Client: My target is a response regulatory domain-containing protein from Bacteroidales, and the site is a largely helical patch. The binder is an antibody Fv, numbered sequentially along each chain.

Target: MEAAPNWSGKIILVVEDDKFTSFIIQNFLQKTQATIYSASNGEQAVELALKHQPDVILMDIKMPGISGIEATQRIREYMPNTIIIAQTAFVSETDKANAINAGCNEFITKPLSSEKVLGTIARYL

Starting design: VH: QVQLVQSGAEVKKPGSSVKVSCKASGYTFTNYYINWVRQAPGQGLEWMGRIYPEDDSTDYNGKFKGRVTITADKSTSTAYMELSSLRSEDTAVYYCARARRFSKMIEYWGQGTLVTVSS VL: DIVMTQTPLSLPVTPGEPASISCRSSKSVLYLKYINALYWYLQKPGQSPQLLIYQASKRYSGVPDRFSGSGSGTDFTLKISRVEAEDVGVYYCAQNLETPDTFGGGTKVEIK

Predicted structure:
């Protein structure tokens, strides 16, 4: 495929409760030179977002505990301009509306691919 | 477009109660805190408490020892603050103010309501 | 309760000159180690308070860039680089890290 983009100096936070899926996403980003942080739940997502001030957050919407929707709402109260990209298995108009109302900028549908992930992030970096 | 409009000035006797209203418009009432803050003449700002109208949860400043009751009416988008057992030192301007759900940052203030307590 | 101490109490200024206001908290107001739960408000004569600065240093929407906030933990400063006539009023710092929310005693800025 095409060469990986160069995002040296950029910070990306990956939020995904499934360990295997998280590893795959981090692999897609590995060649970009971005600094990658990983959160496995919504509480950790809020903590790491506030701590590291990422340029982009890949937010899994459906997680046990606080959802990606609530995590997004909390982050938005502190970081109104951060790019938050939802990851979702579902694309119903209701799910899209909920994510937009919480403050997501865009969606990526599962199953994820390197092309989807890198291509979507590239529109914002 | 966010507006908080409070009820008018009141004159009260010591020992009575006062209930100040705060009508909200221009936003989804249940998604934000309403705080109550007072200011005695020539004095600073003093936080009294807040309510989250979605679930009616409240936080109070213990200084008031249960004399303050904060309520919300979702059907009219109106918050209320009731102060009982009034004393002359309760003479103040009472403000309602909207704050964000998680950070509790106060962004918008009502116009204030003067409550005068005198015999 | 977290006590907020402001200095000076009164600050007469000449228009066009800088102003600086200090706020100290009795306890750190850092939230999650990175976010100062520290705010600056201006109450102009006869008006309700208005938010100027949040998170110690971030300007609220519509606030002129002559206002800047700095500090972390327990020591905070509000600066006005060039005071204008419309900046007259009482400035309050405030914290909302712990209930009850508390305000500083205020600093009255006035034109001399």
């Amino acid at each position: 495929m095409e060469a990986a983009p160069n995002w040296s100096g950029k910070i990306i936070l990956v939020v995904e409760d499934d360990k295997f899926t998280s590893f795959i996403i981090q692999n897609f980003l590995q060649k970009t030179q971005a600094t990658i942080y990983s959160a496995s739940n919504g509480e950790q997502a809020v903590e790491l977002a506030l701590k590291h001030q990422p340029d982009v957050i890949l937010m899994d919407i459906k997680m046990p505990g606080i959802s990606g929707i609530e995590a997004t709402q909390r982050i938005r109260e502190y970081m109104p301009n951060t790019i938050i990209i939802a990851q979702t298995a579902f694309v119903s108009e209701t799910d899209k509306a909920n994510a937009i109302n919480a403050g997501c900028n865009e969606f990526i549908t599962k199953p994820l691919s390197s092309e989807k992930v890198l291509g979507t992030i590239a529109r914002y970096l | 477009q966010v507006q908080l409009v409070q009820s008018g000035a009141e004159v009260k006797k010591p020992g009575s109660s006062v209930k100040v209203s705060c009508k909200a418009s221009g936003y989804t009432f249940t998604n934000y805190y309403i705080n109550w803050v007072r200011q005695a003449p020539g004095q600073g700002l003093e936080w009294m408490g807040r309510i989250y109208p979605e679930d009616d949860s409240t936080d109070y400043n213990g200084k008031f020892k249960g004399r303050v009751t904060i309520t919300a009416d979702k059907s009219t988008s109106t918050a209320y603050m009731e102060l009982s057992s009034l004393r002359s030192e309760d003479t103040a301007v009472y403000y309602c103010a909207r704050a964000r759900r998680f950070s509790k940052m106060i962004e918008y203030w009502g116009q204030g309501t003067l409550v005068t307590v005198s015999s | 309760d977290i006590v907020m101490t402001q200095t000076p109490l009164s600050l007469p200024v000449t228009p066009g000159e800088p102003a600086s206001i200090s706020c100290r908290s009795s306890k750190s107001v850092l939230y999650l180690k990175y976010i100062n739960a520290l705010y600056w408000y201006l109450q102009k004569p006869g008006q309700s308070p208005q938010l100027l600065i949040y998170q110690a240093s971030k300007r609220y929407s519509g606030v002129p860039d002559r206002f800047s906030g700095s500090g972390s933990g327990t020591d905070f400063t509000l600066k006005i680089s060039r005071v204008e006539a419309e900046d007259v009023g009482v400035y309050y710092c405030a914290q909302n890290l712990e209930t009850p929310d508390t305000f500083g005693g205020g600093t009255k800025v006035e034109i001399k």

How do they meet?

Consultant: All structures and outcomes here are computed predictions, so real binding may differ. I label binder residues heavy or light; the rest are the target's.

In CDR-H3, heavy Arg100 rests against Glu77, while heavy Arg101, Phe102 and Ser103 hydrogen-bond to it through their backbones. Heavy Phe102 also packs against Gln73, Arg74 and Glu77. In CDR-L1, light Tyr31 meets Tyr78, light Tyr34 meets Lys51, and light Ile35 spans Leu50 and Tyr78. Each round builds on the incumbent, the best design so far.

Client: What does heavy Thr28Asn/Arg100Phe with light Lys58Val do?

Consultant: It ranks about the same, so the incumbent stays. Phenylalanine lies against Glu77 as arginine does, suggesting heavy 100 needs no positive charge. Heavy 28 makes no lasting contact either way, light 58 loses a faint touch on Tyr78, and heavy Phe102 gains Glu70.

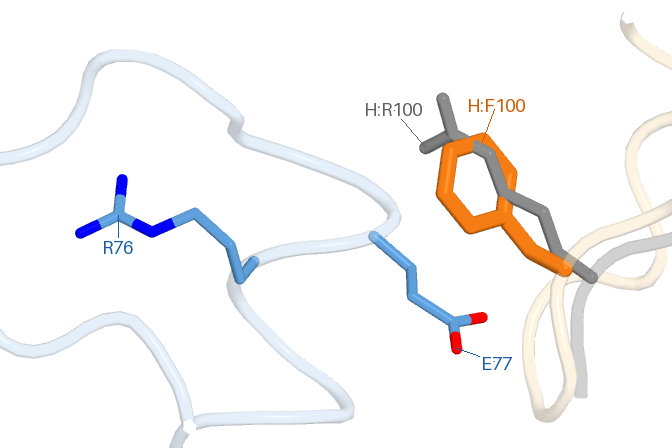
Heavy Arg100Phe near Arg76 and Glu77, with the old side chain gray, the new orange and target residues blue. Dashes in these pictures mark polar contacts in a single prediction; a bond that most other predictions lack is treated as absent in the text.

Client: And heavy Phe102Trp/Lys104His with light Ile35Thr?

Consultant: Predicted binding is far weaker, with no reliable placement. Heavy Lys104 only grazes Glu77 beforehand. Polar threonine may suit Leu50 and Tyr78 less than isoleucine does, but the swaps are not separated.

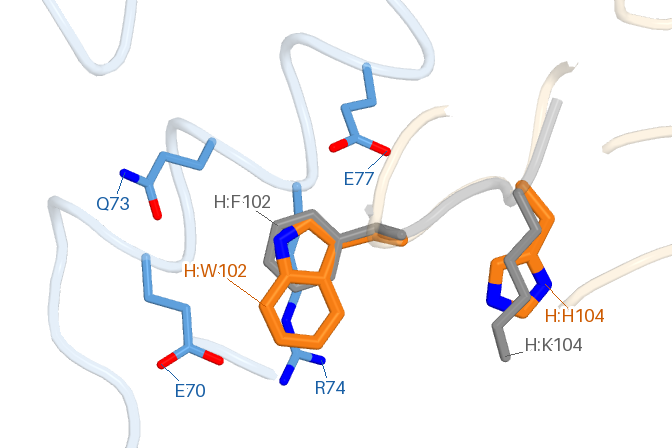
Heavy Phe102Trp/Lys104His near Arg74 and Glu77.

Client: Heavy Phe102Ile/Ser103Pro with light Tyr34Leu?

Consultant: That ranks far worse, and the pose is uncertain. Proline lacks both the backbone NH and the hydroxyl that serine offers Glu77, a plausible cost. The aromatic rings against Arg74 and Lys51 also go.

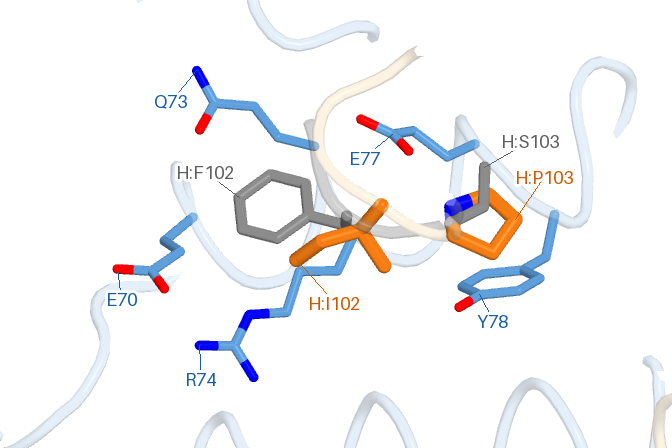
Heavy Phe102Ile/Ser103Pro overlaid on the incumbent's pose, near Glu77 and Tyr78.

Client: What about heavy Arg101Ser/Ser103Asn?

Consultant: It comes out far behind in the prediction, without a dependable pose. Both original residues hold Glu77 through their backbones, so the new side chains may disturb the loop's shape.

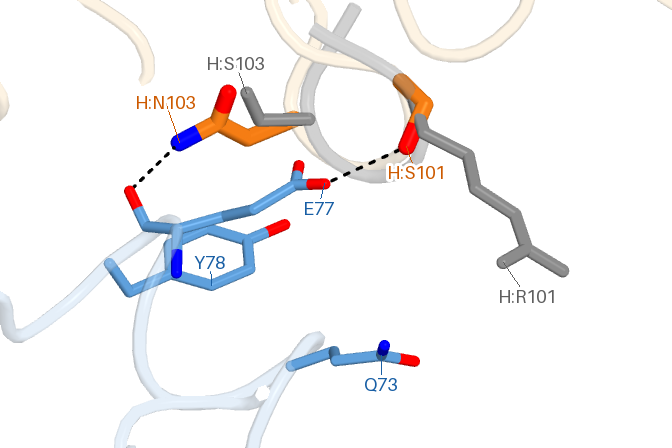
Heavy Arg101Ser/Ser103Asn near Gln73, Glu77 and Tyr78.

Client: Heavy Phe102Gly/Ser103Arg with light Tyr34Trp?

Consultant: This is predicted to destabilize the complex greatly, leaving the new contacts unknown. Glycine removes the ring against Arg74, arginine may crowd serine's place beside Glu77, and tryptophan adds bulk by Lys51.

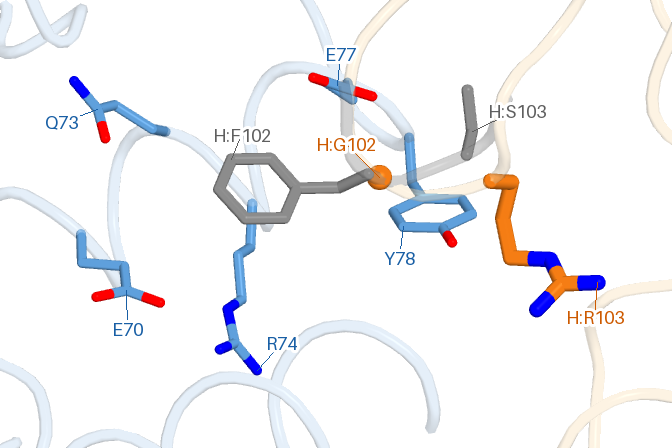
Heavy Phe102Gly/Ser103Arg overlaid on the incumbent's pose, near Arg74 and Glu77.

Client: And heavy Phe102Lys/Ser103Arg?

Consultant: It ranks far worse and finds no convincing pose. Positive charges might seem suited to Glu77, but Arg74 is close too, and they probably cannot replace aromatic packing and a compact hydrogen-bonding residue.

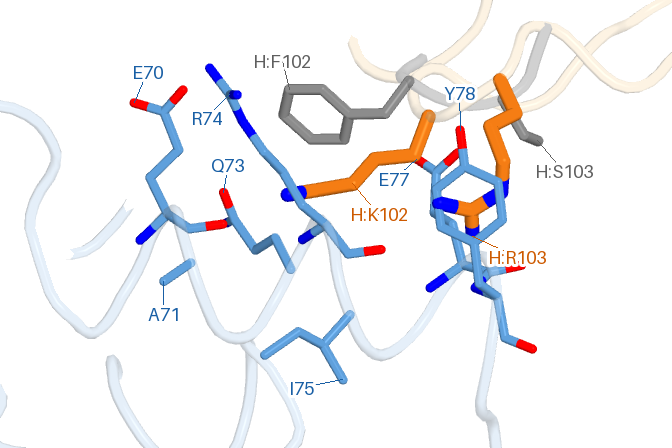
Heavy Phe102Lys/Ser103Arg overlaid on the incumbent's pose, near Arg74 and Glu77.

Client: Heavy Arg101Leu with light Tyr34Trp?

Consultant: Predicted binding is much weaker, and placement is unreliable. Leucine could in principle keep the backbone bond to Glu77, and tryptophan the packing on Lys51, so the contacts leave this unexplained.

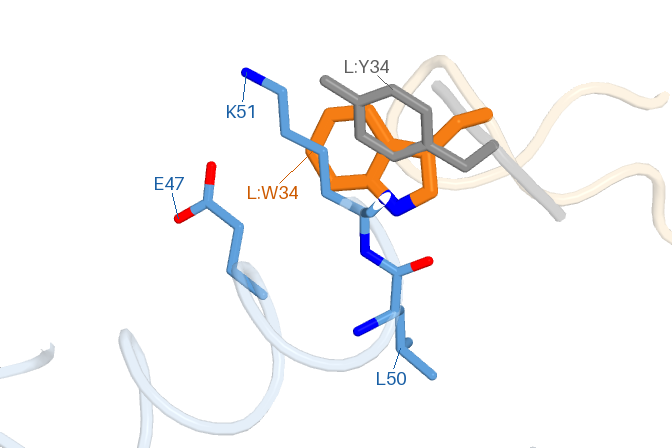
Light Tyr34Trp near Glu47, Leu50 and Lys51.

Client: How does heavy Arg100Lys/Phe102Trp fare?

Consultant: It ranks better and becomes the incumbent. Lysine still rests on Glu77. Tryptophan gives up Gln73, keeps Arg74 and Glu77, and adds a backbone hydrogen bond to Tyr78. Light Leu32 gains Leu50, and light Tyr34 gains His52 and Gln53. The broader ring may seat the antibody better, though lysine could contribute. This suggests tryptophan alone does not explain round two.

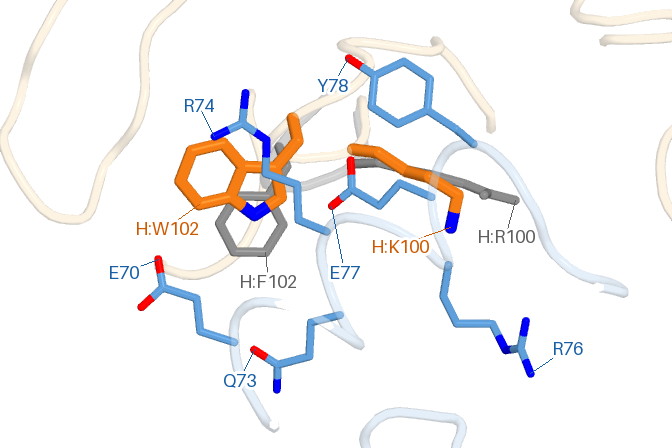
Heavy Arg100Lys/Phe102Trp near Arg74, Glu77 and Tyr78.

Client: Heavy Trp102Tyr with light Leu32Trp?

Consultant: That comes out behind in the prediction. Tyrosine regains Gln73 but loses the backbone bond to Tyr78, while light Trp32 keeps Leu50 and loses Lys51. Either loss could matter.

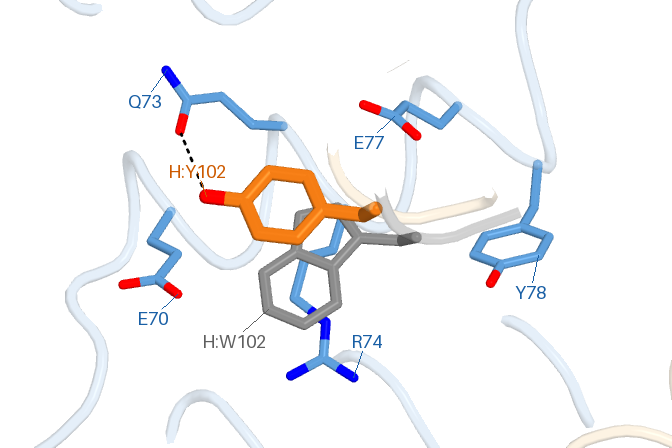
Heavy Trp102Tyr near Gln73, Glu77 and Tyr78.

Client: What about light Tyr31Arg/Leu32Ile/Ile35Arg?

Consultant: It ranks far worse, with no trustworthy pose. The original residues cover Leu50, Lys51 and Tyr78; two arginines probably fit poorly on a hydrophobic patch bordered by a positive charge.

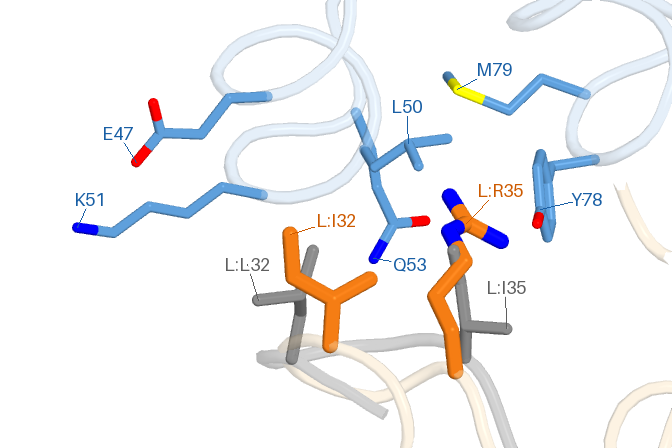
Light Leu32Ile/Ile35Arg near Leu50, Lys51 and Tyr78.

Client: And light Leu32Ile/Tyr54Trp?

Consultant: Predicted binding is stronger, and both swaps carry forward. Isoleucine keeps Leu50 and Lys51 and adds Glu47. At light 54, in the framework, tyrosine only brushes Pro80, whereas the larger tryptophan packs against both Pro80 and Tyr78. Light Lys33 gains Lys51, and light Tyr34 loses His52. Wider packing from either swap may explain the gain.

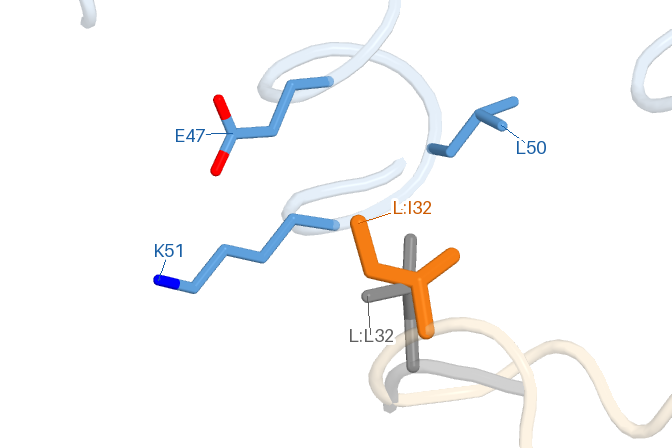
Light Leu32Ile near Glu47, Leu50 and Lys51.

Client: Heavy Met105Ile with light Tyr34Ser?

Consultant: The pair ranks worse. Serine trades tyrosine's packing on Lys51 and Gln53 for a hydrogen bond to Gln53, and light Trp54 loses Tyr78. Heavy 105 goes from no stable contact to grazing Glu77, apparently too little compensation.

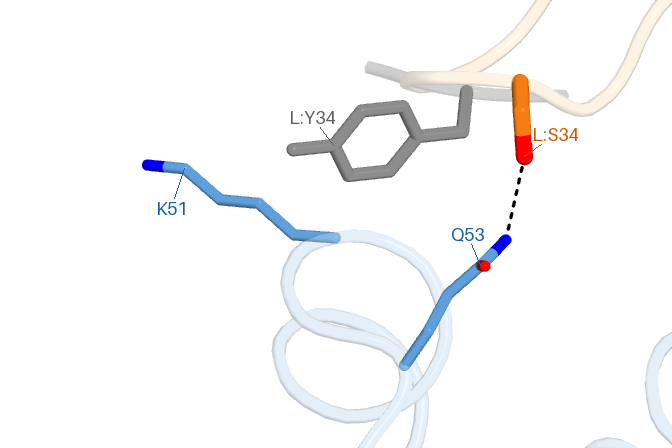
Light Tyr34Ser near Lys51 and Gln53.

Client: Heavy Arg101Glu/Ser103Asp?

Consultant: This is predicted to destabilize the complex severely, and no clear pose emerges. Two carboxylates in the loop whose backbone holds Glu77 would likely repel it.

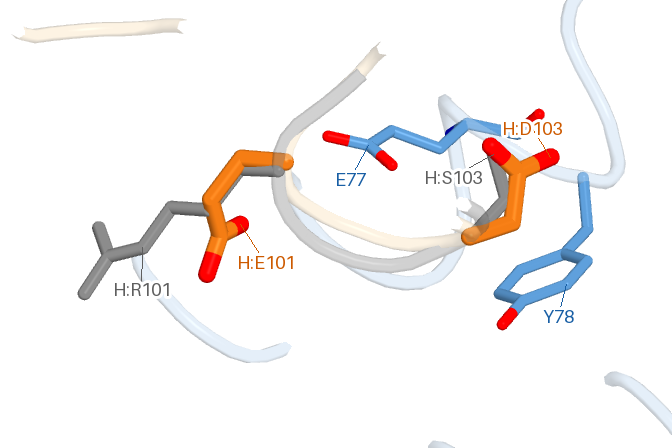
Heavy Arg101Glu/Ser103Asp overlaid on the incumbent's pose, near Glu77 and Tyr78.

Client: Heavy Lys100Arg with light Tyr34Glu/Ile35Val?

Consultant: Predicted binding is weaker. Arginine adds a hydrogen bond to Glu77's backbone, but glutamate loses Lys51 and Gln53, and the shorter valine keeps only Tyr78. Although light Tyr31 picks up Leu50, the lost packing seems to dominate.

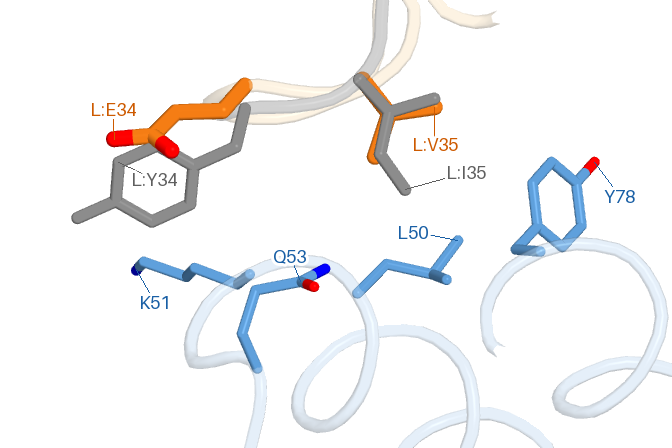
Light Tyr34Glu/Ile35Val near Leu50, Lys51, Gln53 and Tyr78.

Client: How about heavy Arg101His with light Tyr34Ile?

Consultant: It falls far behind in the prediction. Histidine keeps the backbone bond to Glu77, but the pose shifts and light Ile34 merely skims Leu50 and Lys51. Light Ile32 and light Lys33 lose Lys51, and light Ile35 loses Leu50. Either swap might cause this loosening of CDR-L1.

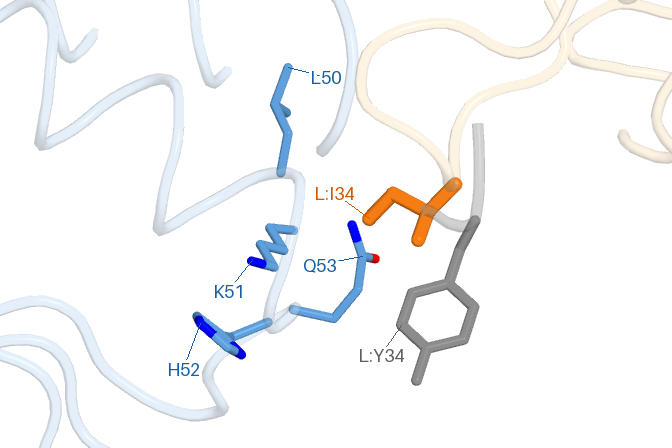
Light Tyr34Ile near Leu50, Lys51 and Gln53.

Client: Heavy Glu54Lys with light Tyr34Ser/Ala37Leu?

Consultant: Together they are predicted to stabilize the complex, giving a new incumbent. Serine leaves Gln53, keeps Lys51 and hydrogen-bonds to Leu50's backbone. Leucine newly brushes Tyr78, while heavy 54 has no persistent contact before or after. Heavy Trp102 loses a contact with Glu70, and light Lys33 stops packing on Lys51, their like charges now close. The same serine accompanies a loss in round twelve, so its value probably depends on its partners.

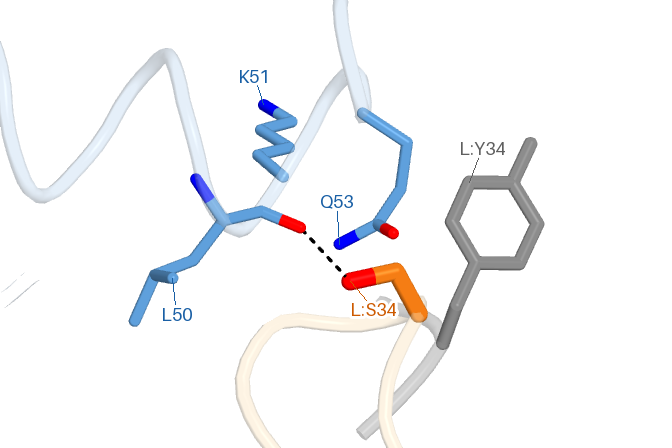
Light Tyr34Ser near Leu50, Lys51 and Gln53.

Client: And light Leu37Phe/Lys58Asn?

Consultant: That ranks worse. Phenylalanine packs more fully on Tyr78, but asparagine loses lysine's hydrogen bond to that residue's backbone, and light Tyr31 loses Tyr78 too. These losses apparently outweigh both the new packing and the separation of light Lys33 from Lys51.

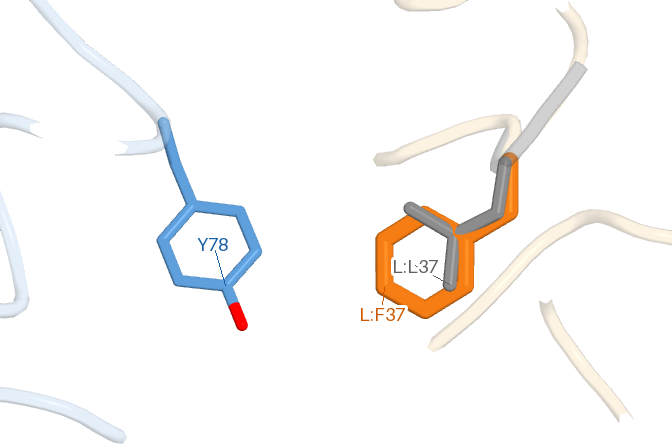
Light Leu37Phe near Tyr78.

Client: Which design is best overall?

Consultant: The one from round sixteen, which ranks far better than the start and has a confidently predicted interface. It carries heavy Glu54Lys/Arg100Lys/Phe102Trp and light Leu32Ile/Tyr34Ser/Ala37Leu/Tyr54Trp.

Final design: VH: QVQLVQSGAEVKKPGSSVKVSCKASGYTFTNYYINWVRQAPGQGLEWMGRIYPKDDSTDYNGKFKGRVTITADKSTSTAYMELSSLRSEDTAVYYCARAKRWSKMIEYWGQGTLVTVSS VL: DIVMTQTPLSLPVTPGEPASISCRSSKSVLYIKSINLLYWYLQKPGQSPQLLIWQASKRYSGVPDRFSGSGSGTDFTLKISRVEAEDVGVYYCAQNLETPDTFGGGTKVEIK

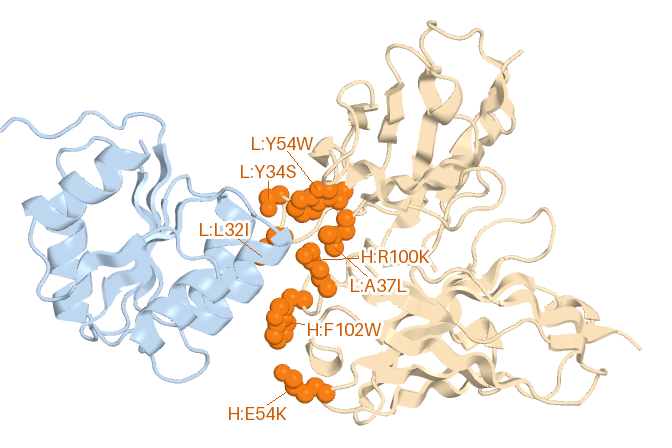
The final complex, with the target pale blue, the binder pale orange and side chains changed from the start as orange spheres.

Client: What does this target want from a binder?

Consultant: The predictions favor a backbone grip on Glu77 from heavy 101 to 103, with arginine, a large aromatic such as tryptophan, and a small serine, in that order. Heavy 100 is more tolerant.

Across Leu50, Tyr78 and Pro80, they favor hydrophobic cover: isoleucines at light 32 and 35, and aromatics at light 31 and 54. Polar side chains bond to the target's backbone, light Ser34 at Leu50, and light Gln55 and light Lys58 at Tyr78.

They disfavor acidic residues around Glu77, proline or bulk at heavy 103, and polar, charged or shorter replacements for light Ile35. Every round combines swaps, so each single-position preference remains an inference.